# Minibinder variants against a UPF0033 domain-containing protein

The target was a UPF0033 domain-containing protein from Nitrospirota.

Target sequence: MPSPAAPDSESSSKPVTTLDLRGVMCPINYVKTKLKLEMMDEGEILEVWLDAGDPIKNVPQSLRNDGQKVLAEAPADDFFKVTVEKVG

Starting binder: SSPSSPAFEEVIELLERLLEQFDEFHEPDDEKFDEALEAIEDLAEDKKLSPDEFERIIKIMEAIEDVLLKMDRPKQHEKLSNVLEKVKKAIQ

A model of the two together, with the target as the first chain:
């Protein structure tokens, strides 16, 4: 299956990992996000896919409370993509 | 790609295994839950984790403790809380 590559950035760099948490309820989705981040290096980017409702309302807030840097929350079809930069 | 110690990475993998007990696609397995907790306790007592790594593990275990309480899993909650107390003691 070909993926369209649409990189606006020829940037030098940020590895992007995708974590699909659609269908995963709170707070398990948050804990899974934390665990994935612990395996990542500082400055790396995690894109998390979350359902509407409680997941998109709660997970970004919990990540911010935890000191992670939430760069974006963007709607997609029937779900949301949340972009997180690993901090320390 | 990680500055994390091999012991820390192993603990993170064991914590992921604990979470699998709550995944819709897995049957509950008390023996696997107990085995993962015992392995975490052993790794914490082995003193190969840094103070920063201990703090990060403790925060994750506290989050899982809250999950177990909200999901009404009192047996697993008690087991995790006991191991968490031992992990906290190991850094003293």
């Amino acid at each position: 299956m070909p993926s369209p590559a649409a990189p606006d950035s020829e940037s030098s760099s940020k590895p992007v990992t995708t974590l699909d948490l659609r269908g995963v309820m709170c707070p398990i989705n948050y804990v899974k996000t934390k665990l994935k981040l612990e395996m990542m290096d500082e400055g790396e980017i995690l894109e998390v896919w979350l359902d509407a409702g409680d997941p998109i309302k709660n997970v970004p807030q919990s990540l911010r409370n935890d000191g992670q840097k939430v760069l974006a929350e963007a709607p997609a079809d029937d779900f949301f993509k949340v972009t997180v930069e690993k901090v320390g | 790609s990680s500055p994390s110690s091999p012991a820390f990475e192993e603990v993170i993998e064991l914590l992921e295994r604990l979470l699998e007990q709550f995944d819709e696609f897995h049957e509950p397995d008390d023996e696997k839950f107990d085995e993962a907790l015992e392995a975490i306790e052993d790794l914490a007592e082995d003193k190969k984790l840094s103070p920063d790594e201990f703090e990060r593990i403790i925060k994750i275990m506290e989050a899982i403790e809250d999950v177990l309480l909200k999901m009404d899993r009192p047996k697993q909650h008690e087991k995790l809380s006991n191991v968490l107390e031992k992990v906290k003691k190991a850094i003293q």

All structures and effects on binding described here came from computational prediction, and none was measured in a laboratory.

## The binder's first helix and adjoining loops

Phe8Leu, in binder helix 1, was predicted to weaken binding. The phenylalanine had rested against target Glu38, whereas leucine made no lasting contact, probably because it lacked the ring's reach. A new hydrogen bond from binder Ser1 to target Asp41 did not make up the loss.

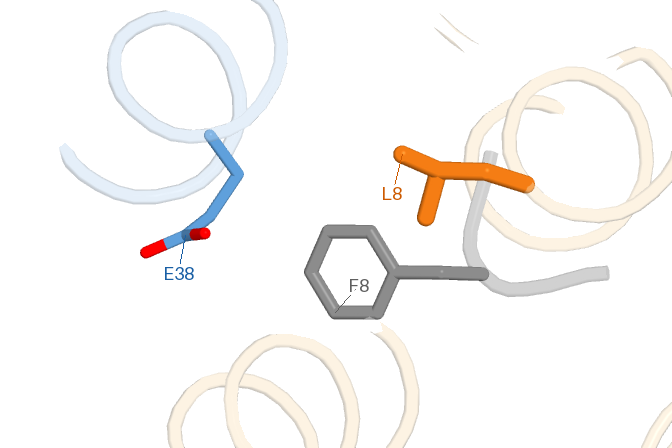
Phe8Leu beside target Glu38, with the old side chain in gray, the new one in orange and target residues in blue. Only one of the repeated predictions is pictured each time, with dashes for its possible hydrogen bonds; the discussion ignores those that don't recur across predictions.

Ser2His/Leu19Trp/Val67Thr was disfavored by the calculation. In helix 1, Trp19 kept the leucine's contacts with target Val31, Lys32 and Leu35, and added packing and a backbone hydrogen bond with Ile28. In helix 3, Thr67 still met target Pro27, while loop position 2 remained unengaged. A crowded indole or a hydroxyl beside nonpolar proline may have been costly, but neither was tested alone.

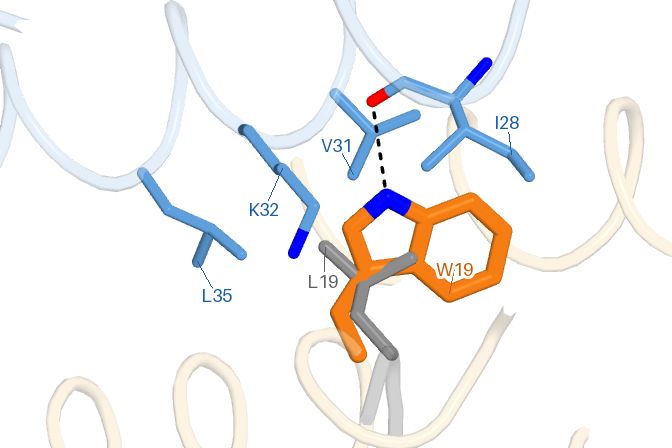
Leu19Trp with target Ile28, Val31, Lys32 and Leu35.

Leu19Ile gave a predicted gain and became the current lead. Isoleucine retained the contact with target Val31 but gave up those with Lys32 and Leu35. The contacts did not explain the gain, although the branched side chain may have fitted Val31 more comfortably.

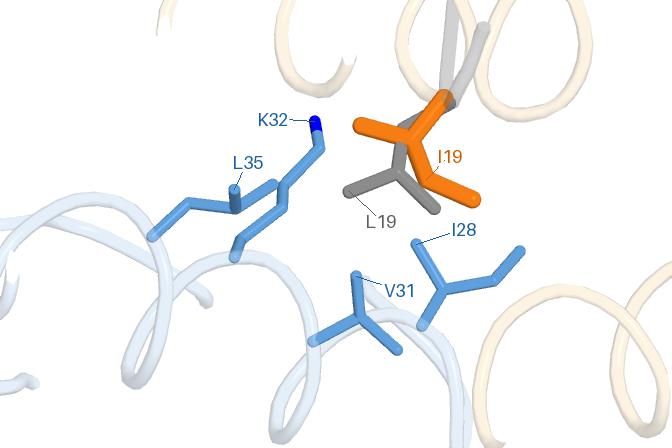
Leu19Ile with target Ile28, Val31, Lys32 and Leu35.

Ser1His left predicted binding about the same and was not kept. At the binder's N-terminus, serine had grazed target Glu42 and Gly88, and histidine grazed only Glu42. Neither appeared to offer much grip.

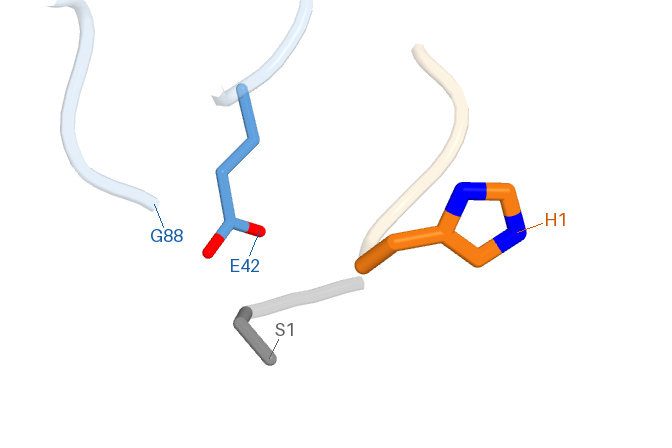
Ser1His near target Glu42 and Gly88.

With Asp23Gly, in the loop after helix 1, the modelled interaction got weaker. Aspartate had formed a salt bridge with target Lys32, and glycine had no steady partner. Binder Glu20 took over the bridge, so the cost may have reflected poorer charge pairing or a more flexible loop.

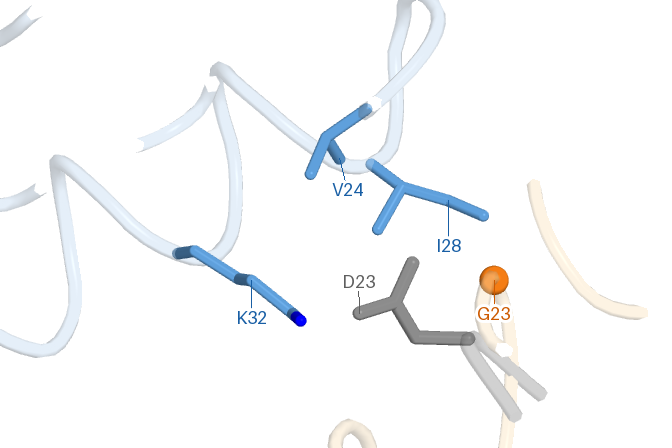
Asp23Gly with target Val24, Ile28 and Lys32.

Leu15Ile, in helix 1, produced a predicted loss. Both isomers lay against target Leu35, so the contacts offered no explanation. Isoleucine branches close to the backbone and may have suited this helical site less well.

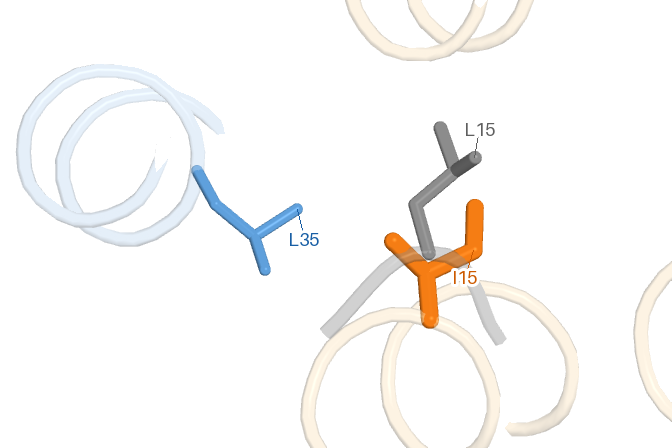
Leu15Ile beside target Leu35.

## The target's helical face from Pro27 to Met39

Glu13Arg/Val67Ile/Met71Lys was roughly neutral in the calculation and was set aside. In helix 1, Arg13 reached target Met39, which glutamate had not engaged. In helix 3, Ile67 added target Ile28 to its Pro27 contact, while Lys71 only brushed Ile28, where methionine had sat firmly. Binder Ser1 gained a hydrogen bond to target Glu42 and Ile19 met target Lys32, but binder Ile64 lost target Val31. These shifts may have offset one another.

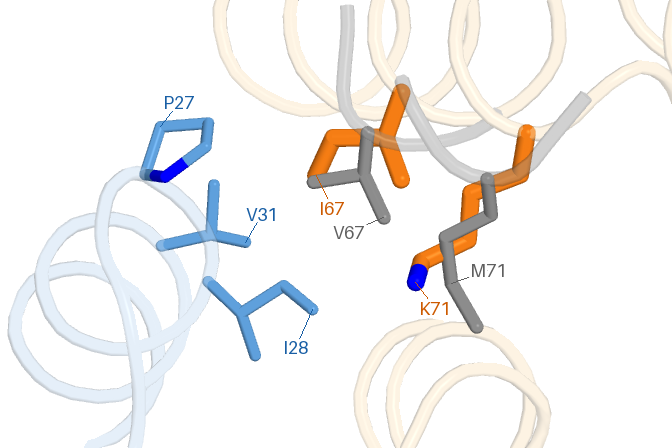
Val67Ile and Met71Lys with target Pro27, Ile28 and Val31.

Ile12Asn was predicted to weaken binding sharply. From helix 1, isoleucine had spanned target Leu35, Glu38 and Met39, whereas asparagine touched only Leu35. A polar amide was probably a poor cover for this largely nonpolar patch, suggesting that position 12 was an anchor.

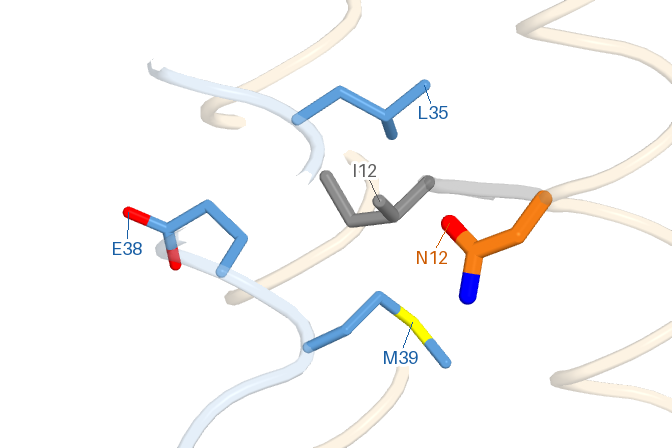
Ile12Asn with target Leu35, Glu38 and Met39.

Glu9Arg/Leu15Phe/Ile64Lys brought a large predicted loss. The original residues had contacted target Met39, Leu35 and Val31, respectively, but the mutant could not be placed reliably on the target. A bulky ring at 15 or a charge at helix 3 position 64, facing valine, might have disrupted the packing, though no single change could be blamed.

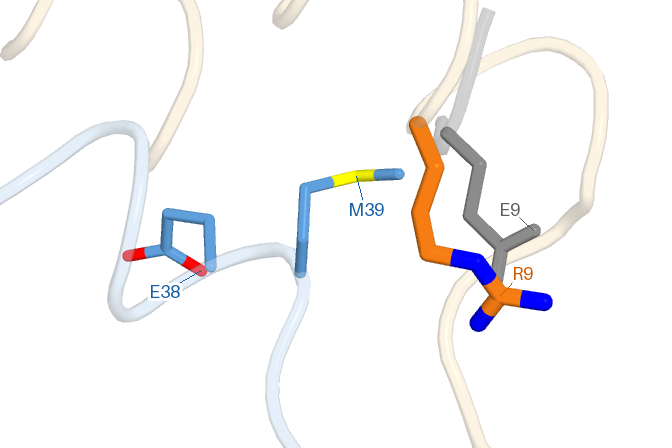
Glu9Arg near target Glu38 and Met39, with the mutant laid onto the earlier design's pose.

Glu9Gln made little difference to predicted binding and was not adopted. Glutamine leaned on target Met39 from helix 1 just as glutamate had, which suggested that the negative charge was dispensable.

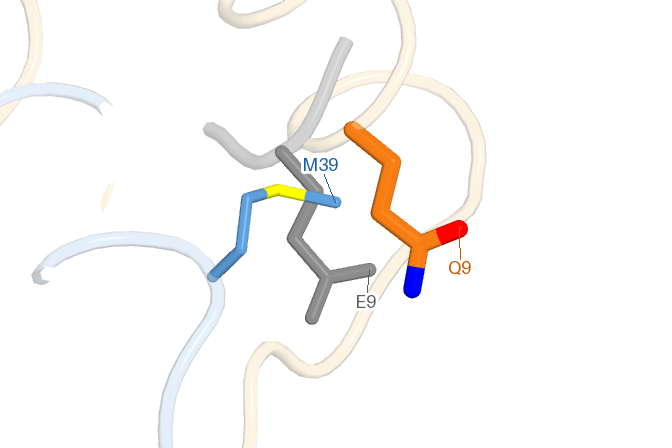
Glu9Gln beside target Met39.

## Helix 3, helix 1 and the loop at position 24

Ala63Leu, in helix 3, was predicted to strengthen binding and became the current lead. Alanine had scarcely reached target Val31, whereas leucine nestled among Tyr30, Val31 and Lys34. Binder Phe25 also gained contact with target Gly23. The larger side chain probably filled vacant space bordered by the tyrosine ring, the valine and the hydrocarbon stem of the lysine.

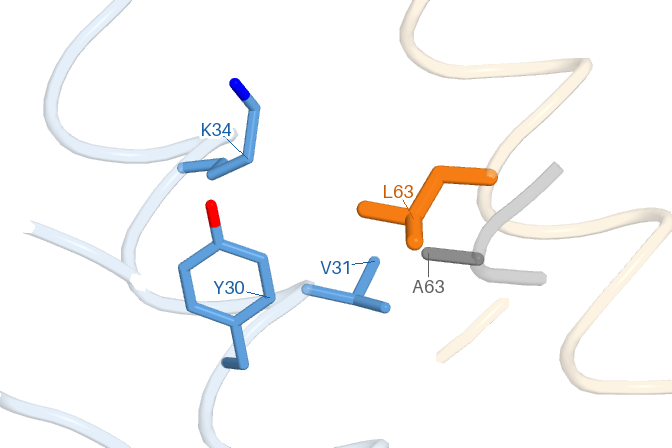
Ala63Leu with target Tyr30, Val31 and Lys34.

Leu15Ala left the modelled interaction essentially unchanged and was not retained. Alanine still touched target Leu35, although binder Ile64 lost target Val31. Position 15 therefore seemed to need little bulk. Alanine and leucine both suit helices better than isoleucine does, which could account for the earlier loss with Leu15Ile.

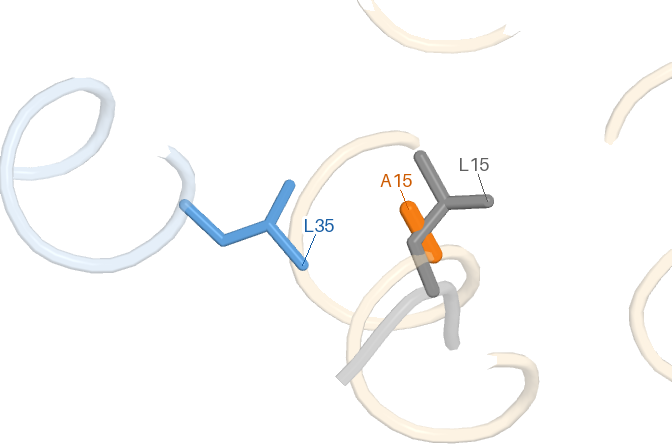
Leu15Ala beside target Leu35.

Ile12Met/Glu20Asp/Ile60Val was favored by the calculation and became the current lead. Each position kept its target partners: Met12 covered Leu35, Glu38 and Met39, Asp20 formed the salt bridge with Lys32, and Val60, in helix 3, met Leu35 and Glu38.

Around them, binder Phe8 moved from target Glu38 to Met39, Arg56 gained a hydrogen bond to the target Met40 backbone, and Val67 reached target Val31. Binder Glu9 and Leu15 lost target Met39 and Leu35, respectively. A flexible methionine beside a smaller valine may have let the helices settle differently, but the gain could be assigned only to the combination.

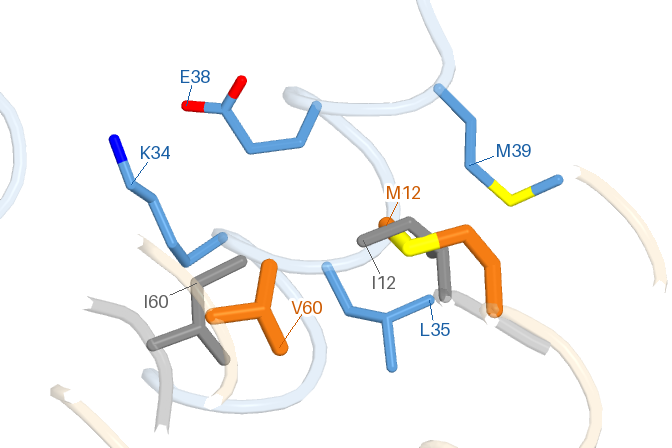
Ile12Met and Ile60Val with target Lys34, Leu35, Glu38 and Met39.

Glu24Met had no appreciable predicted effect and was dropped. This loop position had lacked a steady partner, and methionine brought it against target Met25. The new nonpolar contact was perhaps too peripheral to matter.

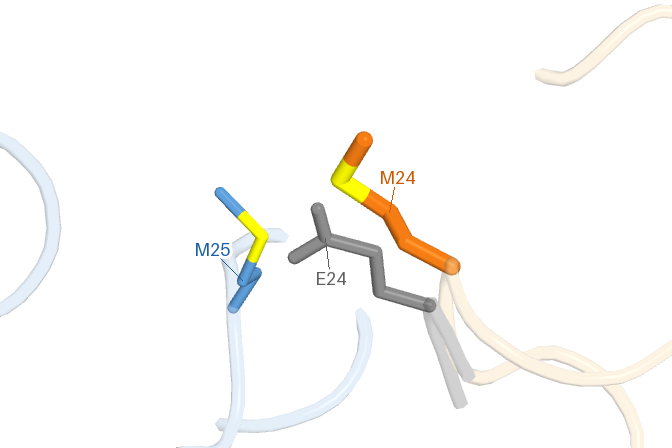
Glu24Met beside target Met25.

For Met12Phe/Glu24Asp/Arg56Phe, predicted binding was much weaker, and no dependable arrangement of the complex emerged. Met12 had covered the patch around target Leu35, while Glu24 had been unengaged. In helix 3, Arg56 had lain along target Glu38 and hydrogen-bonded to the Glu38 and Met40 backbone, despite the nearby positive charge of target Lys86. Phenylalanine cannot form those bonds, and a rigid ring at 12 may have crowded the interface, but the effects were not separated.

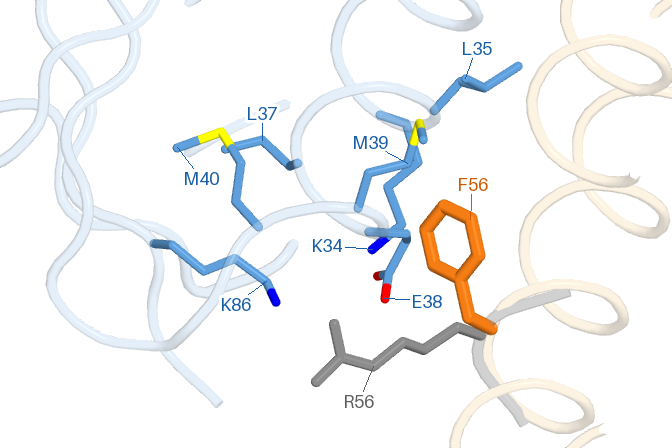
Arg56Phe near target Leu35, Glu38, Met40 and Lys86, with the mutant laid onto the earlier design's pose.

Ile64Val, in helix 3, left predicted binding comparable, and the current lead stood. The shorter valine only skimmed target Val31, against which isoleucine had packed, suggesting that this contact contributed little.

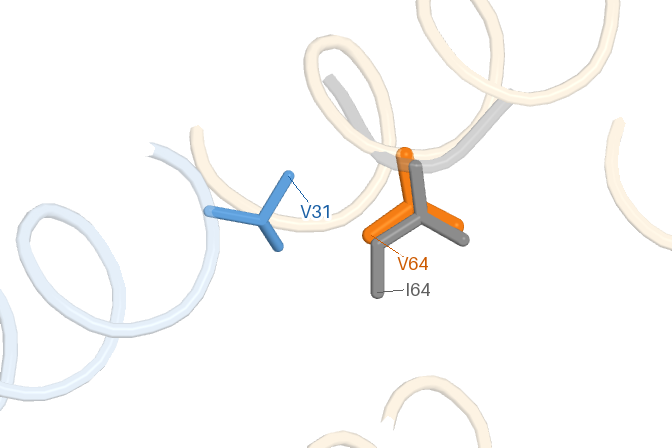
Ile64Val beside target Val31.

## The final design and the target's preferences

The best design carried Ile12Met/Leu19Ile/Glu20Asp/Ile60Val/Ala63Leu. Its predicted binding was far stronger than that of the starting binder, and its interface was modelled with confidence.

Final binder: SSPSSPAFEEVMELLERLIDQFDEFHEPDDEKFDEALEAIEDLAEDKKLSPDEFERIIKVMELIEDVLLKMDRPKQHEKLSNVLEKVKKAIQ

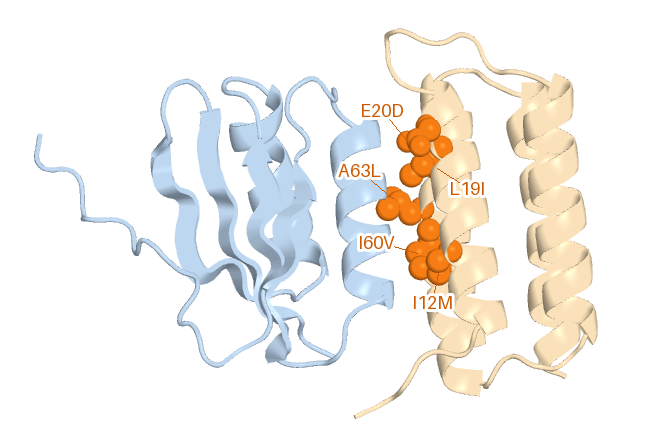
The final complex, with the target in pale blue, the binder in pale orange and side chains that differ from the start as orange spheres.

The predictions favored nonpolar side chains from binder helices 1 and 3 covering the target's helical face. Around target Leu35, Glu38 and Met39, they favored methionine or isoleucine at 12, supported by phenylalanine at 8 and valine or isoleucine at 60. Around target Val31, they favored isoleucine at 19 and leucine at 63, the latter also reaching Tyr30 and Lys34. Binder Ile64 and Val67 completed this surface, with Val67 extending it to target Pro27.

The favored designs also kept polar partners at the edges: acidic residues at 20 and 23 near target Lys32, and Arg56 by the target Glu38 and Met40 backbone. Only Asp20 bridged to Lys32 in the final model, and Arg56 was never changed alone.

The calculations argued most strongly against a small polar residue at 12, and also against leucine at 8, isoleucine at 15 and glycine at 23. Aromatic rings at 12, 15, 19 or 56, lysine at 64 and threonine at 67 appeared only in disfavored combinations, so each remained merely suspect. Extra contacts at the periphery, as at position 24, brought no predicted benefit on their own.